# Sequential edits to a minibinder against molybdopterin converting factor subunit 1

The target was molybdopterin converting factor subunit 1 from Ferroplasma.

Target sequence: MRITVLYFARVKDITGTAQETFDISWGSMDELTEKIFSKYPELRNISNLLISVNNEYYSGIPLRENDRVAFFPPVSGG

Starting binder sequence: SKEKKFKKFMKEAKKSLKDLAKNGSSKKAKRIAKQALDAINYVGYDDSGDVLDILQYMLEGRFPEGSKEAKLSEKLLKKLEKIVEQ

Predicted complex (target, then binder):
């Protein structure tokens, strides 16, 4: 399934882009985040990323085709 | 200064979003306002461009056209756009 990922603030600075797409096999947030962290290892250094899915905070519900997942870093991540 | 304008904007924006979260026209409108407030509190306000990106994502086009929430969000976004352009 295809997922659109949106990067904000420090996360966007690390990735160098505001958004991109990933293909995942399962609707697992863990699968998505592992692909992202494999591509951008520096993101592993940001603890407590806030995640939203389709403009709503992530609640643990499995991802679906064409979901939009946004990552917000915490303040003072400096 | 740009920093002073941005700090003043953030105080106004947070106050307005808190009001909508409590007194919004619908449950959905209240939730949108609360989540936008939480997002800007979580990321902070170190960079006006970053806050603009977040508020556009959280607010733009998400309220019924002509509603008080839509008018307020448009006003906030326009003010912030001017600050970012300085």
């Amino acid at each position: 399934m295809r997922i659109t990922v949106l990067y904000f603030a420090r996360v966007k600075d690390i990735t160098g882009t505001a958004q991109e797409t990933f293909d995942i096999s399962w609707g697992s947030m863990d699968e998505l985040t592992e692909k992202i962290f494999s591509k951008y290892p520096e993101l592993r250094n940001i603890s407590n990323l806030l995640i939203s899915v389709n403009n709503e905070y992530y609640s643990g519900i499995p991802l679906r085709e064409n979901d939009r997942v946004a990552f917000f870093p915490p303040v003072s991540g400096g | 200064s740009k920093e002073k304008k941005f700090k003043k904007f953030m105080k106004e924006a947070k106050k307005s979003l808190k009001d909508l979260a409590k007194n919004g026209s619908s449950k959905k409108a209240k939730r949108i306002a609360k989540q936008a407030l939480d997002a800007i509190n979580y990321v902070g306000y170190d960079d006006s461009g970053d806050v603009l990106d977040i508020l556009q994502y959280m607010l733009e086009g998400r309220f019924p056209e002509g509603s008080k929430e839509a008018k307020l969000s448009e006003k906030l976004l326009k003010k912030l756009e001017k600050i970012v352009e300085q």

All structures and effects on binding described here were predicted computationally, and none was measured in a laboratory.

Round 1. The edit R62L replaced a binder loop arginine that had formed a salt bridge with target Glu56, rested against target Asn55 and hydrogen-bonded to its backbone. The main finding was that the predicted interaction stayed about the same, so the starting design remained the incumbent. Leu62 kept only the packing against Asn55, while binder Gln35 gained a hydrogen bond to the backbone of target Tyr57. The arginine's polar contacts appeared dispensable.

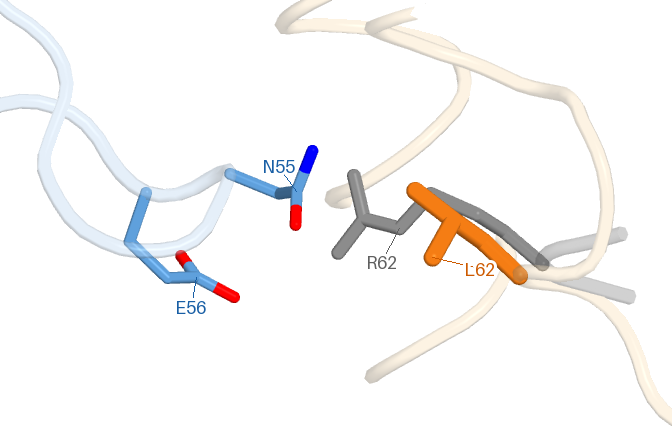
R62L is shown near target Asn55 and Glu56, with the old side chain gray, the new one orange and target residues blue. Dashes in these pictures mark polar contacts in a single prediction; the discussion ignores those that don't recur across predictions.

Round 2. D53W+M58L altered binder helix 3, where Asp53 had lain against target Phe8 and formed a salt bridge with target Lys12, and Met58 had grazed target Phe72. In the model, the pair rendered the binder less sticky toward the target, and it was discarded. No reliable bound arrangement emerged, so contacts could not explain the decline, and neither edit could be singled out.

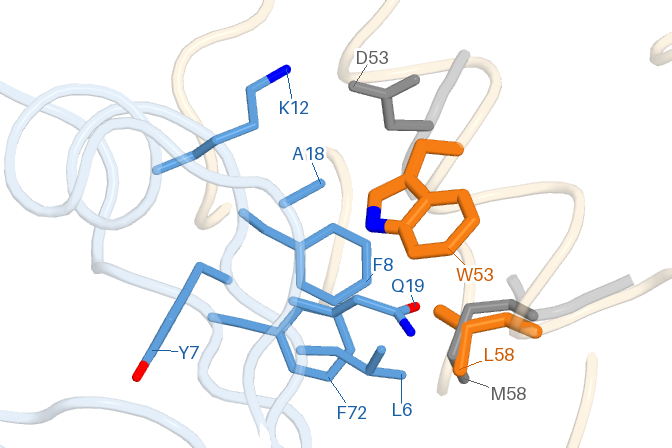
D53W+M58L is shown with target residues including Phe8, Lys12 and Phe72.

Round 3. V43L lengthened a side chain in binder helix 2 that had contacted target Phe72. With this edit, the binder was predicted to bind about as before, and the incumbent stood. Leu43 reached target Leu50 as well as Phe72, and took over from binder Tyr42 a backbone hydrogen bond with target Val75. Binder Tyr45 engaged target Ala9, Pro73 and Val75, while binder Ile54 lost target Phe8. The gains and losses may have cancelled.

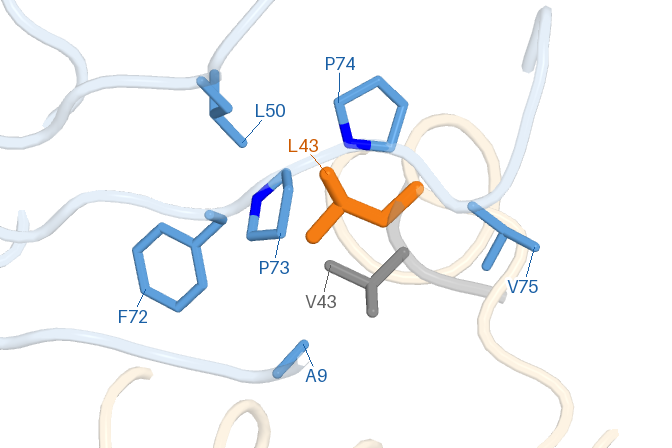
V43L is shown with target Ala9, Leu50, Phe72, Pro73, Pro74 and Val75.

Round 4. K5S+L20I changed two residues in binder helix 1, neither of which had made lasting contact with the target. Against the incumbent, predicted binding was far stronger, and both edits were carried forward. Ser5 and Ile20 also lacked steady target contacts, so the interface offered no explanation. An effect on the binder's own fold or helix packing was plausible, but the two contributions were not separated.

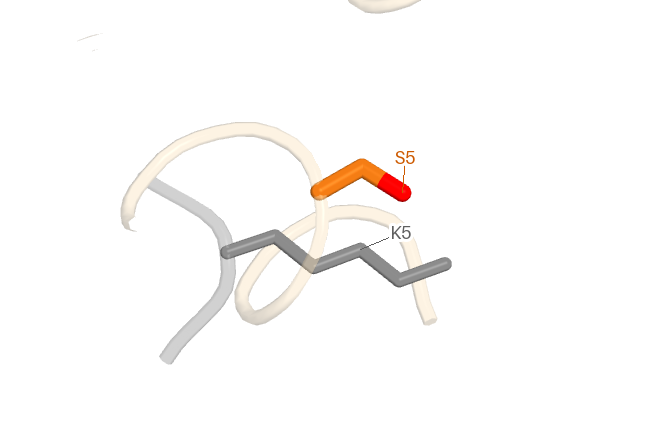
K5S is shown with no target residue close enough to be drawn.

Round 5. D50M+D53Y replaced two aspartates in binder helix 3. Asp50 had touched target Ala9, and Asp53 had contacted target Phe8 and paired with target Lys12. Introducing these edits greatly decreased predicted affinity, and they were dropped. The model could not place the variant with confidence. Exchanging two negative charges for bulkier, neutral groups near Lys12 may have been unfavorable in combination, although the share of each edit was unknown.

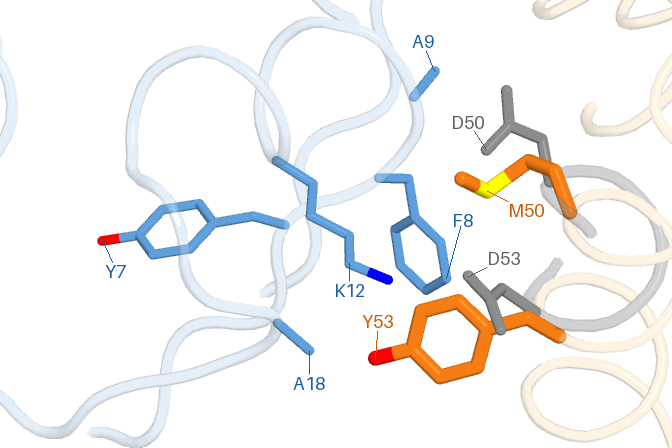
D50M+D53Y is shown with target Tyr7, Phe8, Ala9, Lys12 and Ala18.

Round 6. Y42L+Y57S replaced two binder tyrosines. Tyr42 had packed against target Leu50, Pro73 and Pro74 and hydrogen-bonded to the target backbone at Asn48 and Val75. Binder Tyr57 had sat among target Leu6, Phe8, Asn55, Ala70 and Phe72, with hydrogen bonds to target Ser52 and Asn55. The variant showed far poorer predicted binding and was rejected. Its position on the target was uncertain. Serine probably could not fill the largely hydrophobic site that the ring had occupied, though Y42L may also have contributed.

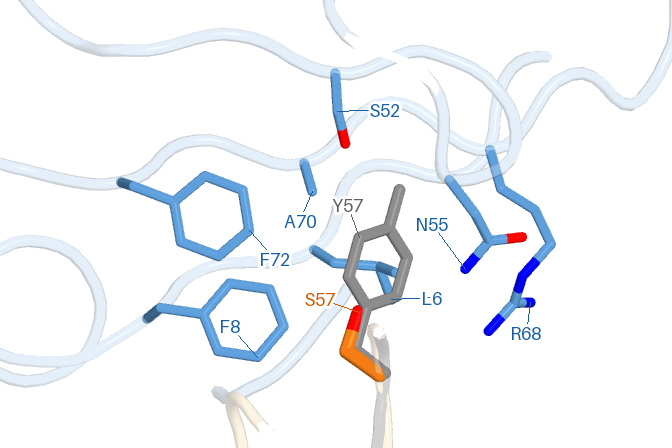
Y57S is overlaid on the earlier design's pose, with target residues including Leu6, Phe8, Ser52, Asn55 and Phe72.

Round 7. M58Q changed a methionine in binder helix 3 that had only brushed target Asn55, Tyr57 and Phe72. The main finding was a stronger predicted interaction, and the variant became the incumbent. Gln58 itself made only glancing contact with Phe72. Binder Tyr57 gained a further hydrogen bond to target Asn55, while binder Ala39 lost its backbone hydrogen bond to target Tyr57. The benefit was probably indirect, perhaps from removing a large hydrophobic group at the rim of the interface.

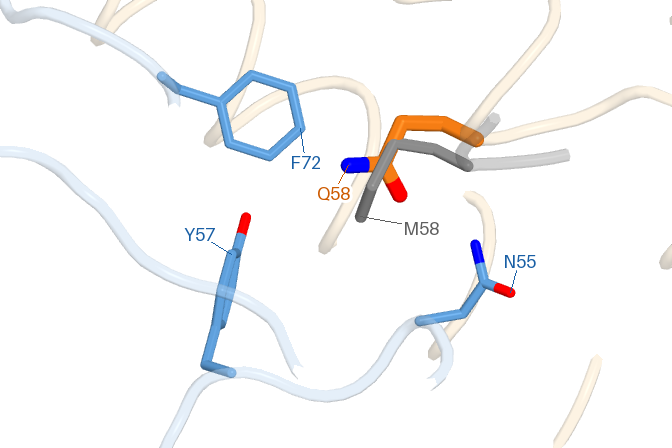
M58Q is shown with target Asn55, Tyr57 and Phe72.

Round 8. I54Q put an amide in place of an isoleucine in binder helix 3 that had rested on target Phe8 and Phe72. The edit rendered the modelled binder far less sticky toward the target, and Ile54 was retained. No dependable complex was obtained. The two phenyl rings probably required a nonpolar partner, since glutamine buried against them would give up water without finding good hydrogen bonds in return.

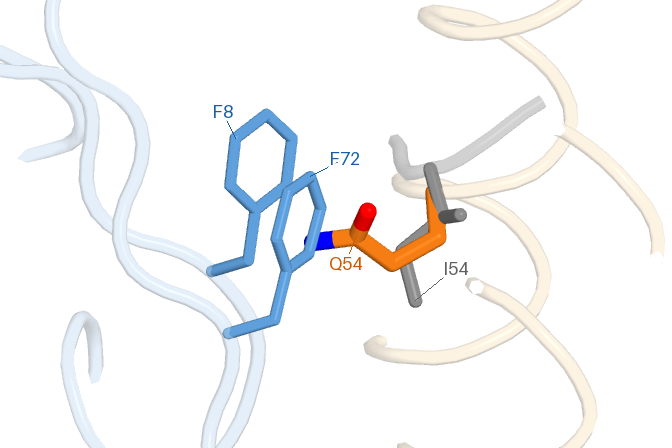
I54Q is overlaid on the earlier design's pose, with target Phe8 and Phe72.

Round 9. D38N+Y57A changed binder Asp38, which had leaned on target Tyr57 from helix 2, and the binder's own Tyr57, which had filled the site around target Phe8 and Phe72 and hydrogen-bonded to target Ser52 and Asn55. So edited, the binder was expected to bind far less readily, and the incumbent stood. The model settled on no trustworthy placement. As in round 6, loss of the tyrosine ring was the likely cause, but a second edit again prevented firm attribution.

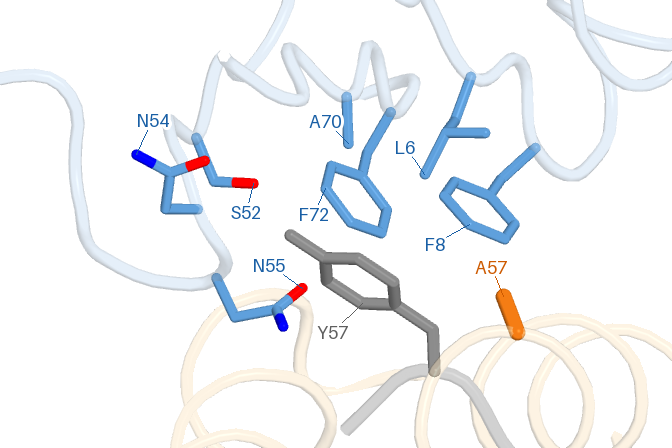
Y57A is shown with target residues including Leu6, Phe8, Ser52, Asn55 and Phe72.

Round 10. A39L enlarged a residue in binder helix 2 that had made only marginal contact with target Tyr57. Compared with the incumbent, computed binding was stronger, and the edit was kept. Leu39 packed against target Leu50 and Phe72, which alanine had not reached. Covering this hydrophobic surface apparently outweighed two losses, the contact of binder Ile54 with target Phe8 and the hydrogen bond that binder Tyr57 had gained in round 7.

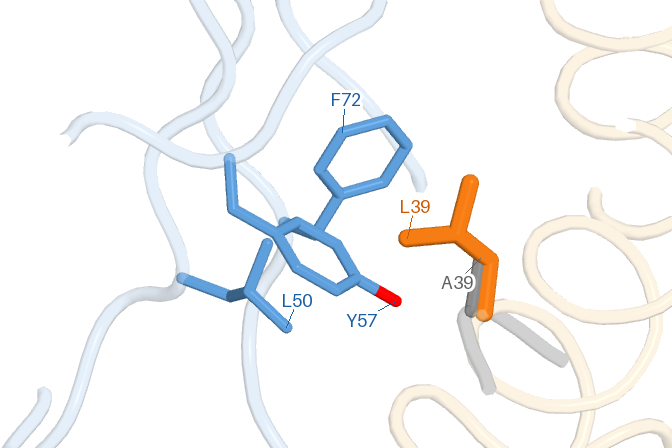
A39L is shown with target Leu50, Tyr57 and Phe72.

Round 11. V43L was applied to the binder that now carried Leu39, in which Val43 still touched target Phe72. Introducing it sharply decreased predicted affinity, and valine was retained. Leu43 contacted target Leu50 instead of Phe72 and made a backbone hydrogen bond with target Val75. Binder Tyr45 gained target Ala9 and Pro73, but binder Tyr42 lost target Asn48, Leu50 and Pro73. Because the same edit had been neutral in round 3, Leu39 and Leu43, a helical turn apart, may have crowded each other and displaced Tyr42.

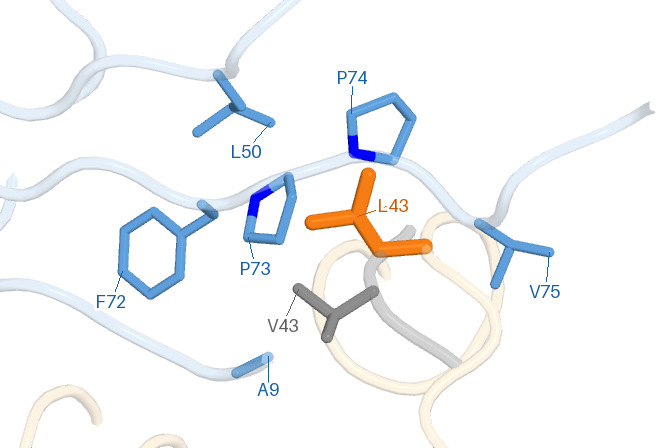
V43L is shown with target Ala9, Leu50, Phe72, Pro73, Pro74 and Val75.

Round 12. Y42F removed the hydroxyl from binder Tyr42, which had hydrogen-bonded to the backbone of target Asn48 while its ring lay on target Leu50, Pro73 and Pro74. The variant showed essentially unchanged predicted binding and was not adopted. Phe42 lost the Asn48 bond, kept the ring contacts and the backbone bond with target Val75, and added target Phe72. The ring therefore seemed to matter more than the hydroxyl.

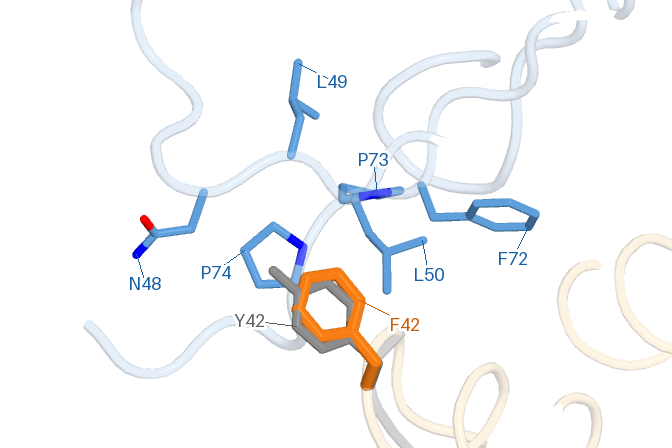
Y42F is shown with target Asn48, Leu49, Leu50, Phe72, Pro73 and Pro74.

Round 13. L39R+R62M replaced binder Leu39, which had covered target Leu50 and Phe72, and binder Arg62, which by then only rested against target Asn55. The main finding was a much weaker predicted interaction, and the pair was discarded. Met62 preserved the Asn55 contact. Arg39 left Leu50, lay against target Tyr57 and Phe72, and hydrogen-bonded to target Ser52 and the Asn55 backbone. Binder Asp38 gained a hydrogen bond to target Tyr57, but binder Tyr57 lost its bond to Ser52. A charge intruding on a hydrophobic patch and competing for Ser52 was the likelier cause, although L39R was not tested alone.

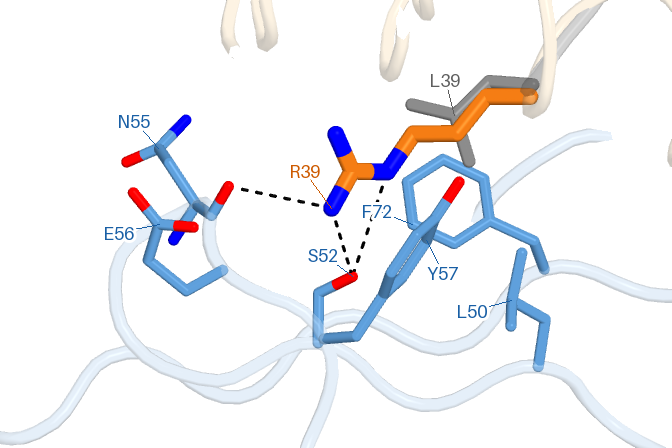
L39R is shown with target Leu50, Ser52, Asn55, Glu56, Tyr57 and Phe72.

Round 14. D38W+D53F placed aromatic rings at binder Asp38, by then scarcely touching target Tyr57, and binder Asp53, the partner of target Phe8 and Lys12. In the prediction, the pair made the binder far less sticky, and neither edit was kept. Trp38 contacted target Leu50 and Tyr57, while binder Leu39 lost Leu50. Phe53 lay against Phe8 and Lys12 without the salt bridge. Crowding by Trp38 or the combined loss of two negative charges could have been responsible.

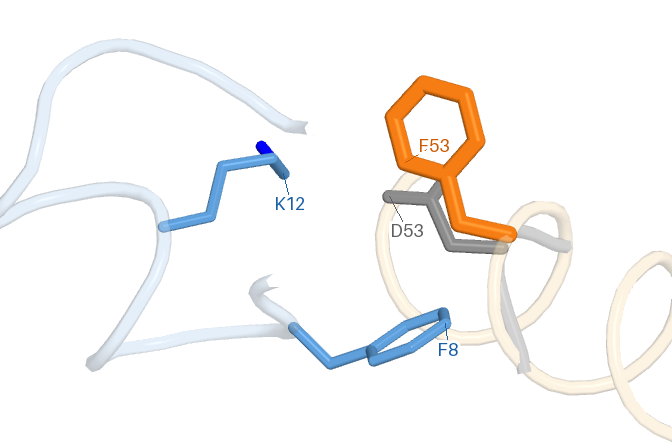
D53F is shown with target Phe8 and Lys12.

Round 15. Q58A shortened binder Gln58, which had only skimmed target Asn55. With alanine there, the binder was expected to bind much as before, and the incumbent stood. Ala58 had no persistent target contact, and binder Gln35 moved its hydrogen bond from target Glu56 to the Asn55 backbone. This suggested that the gain in round 7 owed more to removing methionine than to any specific glutamine interaction.

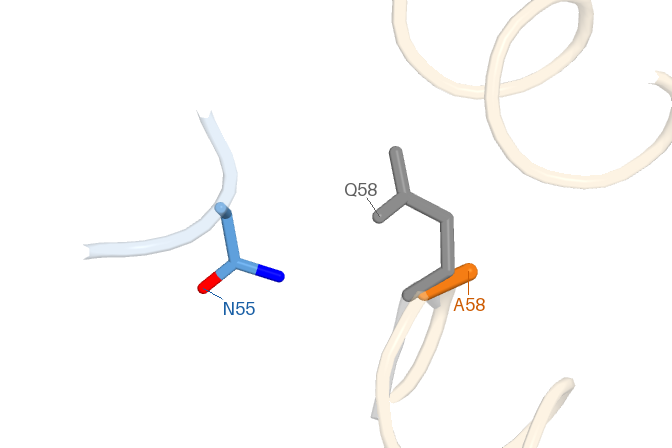
Q58A is shown with target Asn55.

Round 16. V43M put a longer, flexible side chain in place of binder Val43, which had packed against target Phe72. Introducing it greatly decreased computed affinity, and it was rejected. Met43 reached target Phe8, Ala9, Phe72 and Pro73, but binder Leu39 lost target Leu50. As in round 11, a larger residue here seemed to disturb neighboring contacts once Leu39 was present, despite its own wider reach.

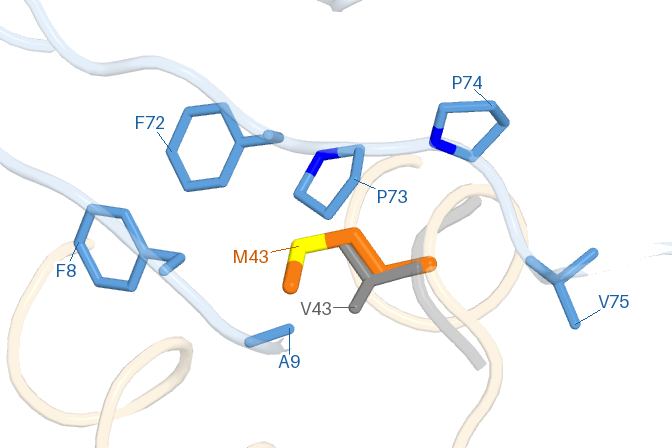
V43M is shown with target Phe8, Ala9, Phe72, Pro73, Pro74 and Val75.

Round 17. D53W alone replaced binder Asp53, which had touched target Phe8 and formed the salt bridge with target Lys12. The variant showed about the same predicted binding, and the incumbent was retained. Trp53 spread over target Leu6, Phe8, Lys12 and Ala18 and hydrogen-bonded to the backbone of target Tyr7. Binder Ile54 shifted from target Phe72 to Phe8, and binder Leu39 lost target Leu50. The new packing may have offset the missing salt bridge. Losing Asp53 was thus unlikely to explain rounds 2, 5 and 14 by itself, although the earlier two had different backgrounds.

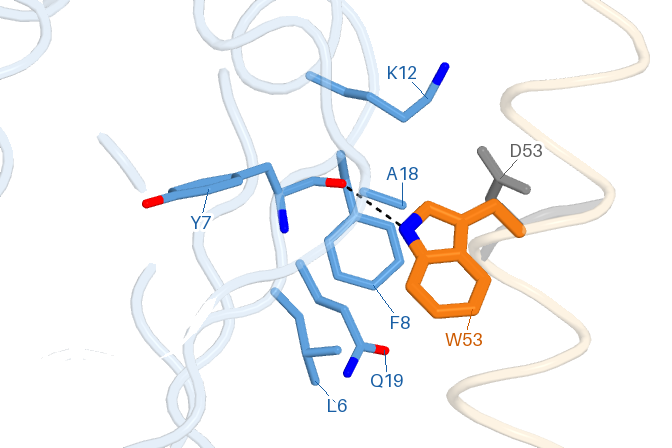
D53W is shown with target Leu6, Tyr7, Phe8, Lys12, Ala18 and Gln19.

The best design overall was the incumbent from round 10, carrying K5S+L20I+A39L+M58Q. It was predicted to bind far better than the starting design, and its interface was modelled with confidence.

Final binder sequence: SKEKSFKKFMKEAKKSLKDIAKNGSSKKAKRIAKQALDLINYVGYDDSGDVLDILQYQLEGRFPEGSKEAKLSEKLLKKLEKIVEQ

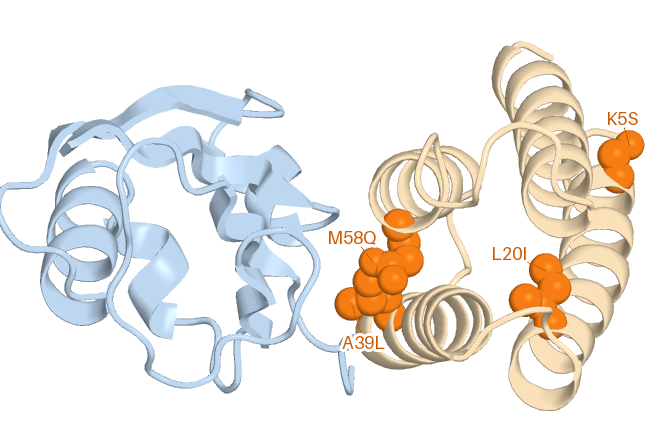
The whole final complex is shown with the target pale blue, the binder pale orange and the side chains that differ from the start as orange spheres.

The predictions favored a binder that covered the target's hydrophobic surface at Phe8, Leu50 and Phe72 with closely fitting nonpolar side chains. On binder helix 2, this meant leucine at position 39, a compact valine beside it at 43, and a ring at 42, where tyrosine and phenylalanine served about equally. On helix 3, it meant isoleucine at 54 and tyrosine at 57, which combined broad packing with hydrogen bonds to target Ser52 and Asn55, although it was only ever replaced alongside another edit.

The rim was more tolerant. Binder position 53 accepted aspartate or tryptophan, 58 did better with glutamine than methionine and about as well with alanine, and 62 did not need its salt bridge. Binder Arg31 and Gln35 retained polar contacts with target Glu56 but were never edited. Away from the interface, the model favored Ser5 and Ile20 as a pair.

The predictions disfavored a polar residue at binder position 54 and larger residues at 43 once Leu39 was present. On the evidence of paired edits, they also disfavored small residues at 57, arginine at 39, and replacing two interface aspartates at once with bulky groups. Overall, they favored filling unoccupied hydrophobic surface over adding bulk where neighboring side chains already fitted.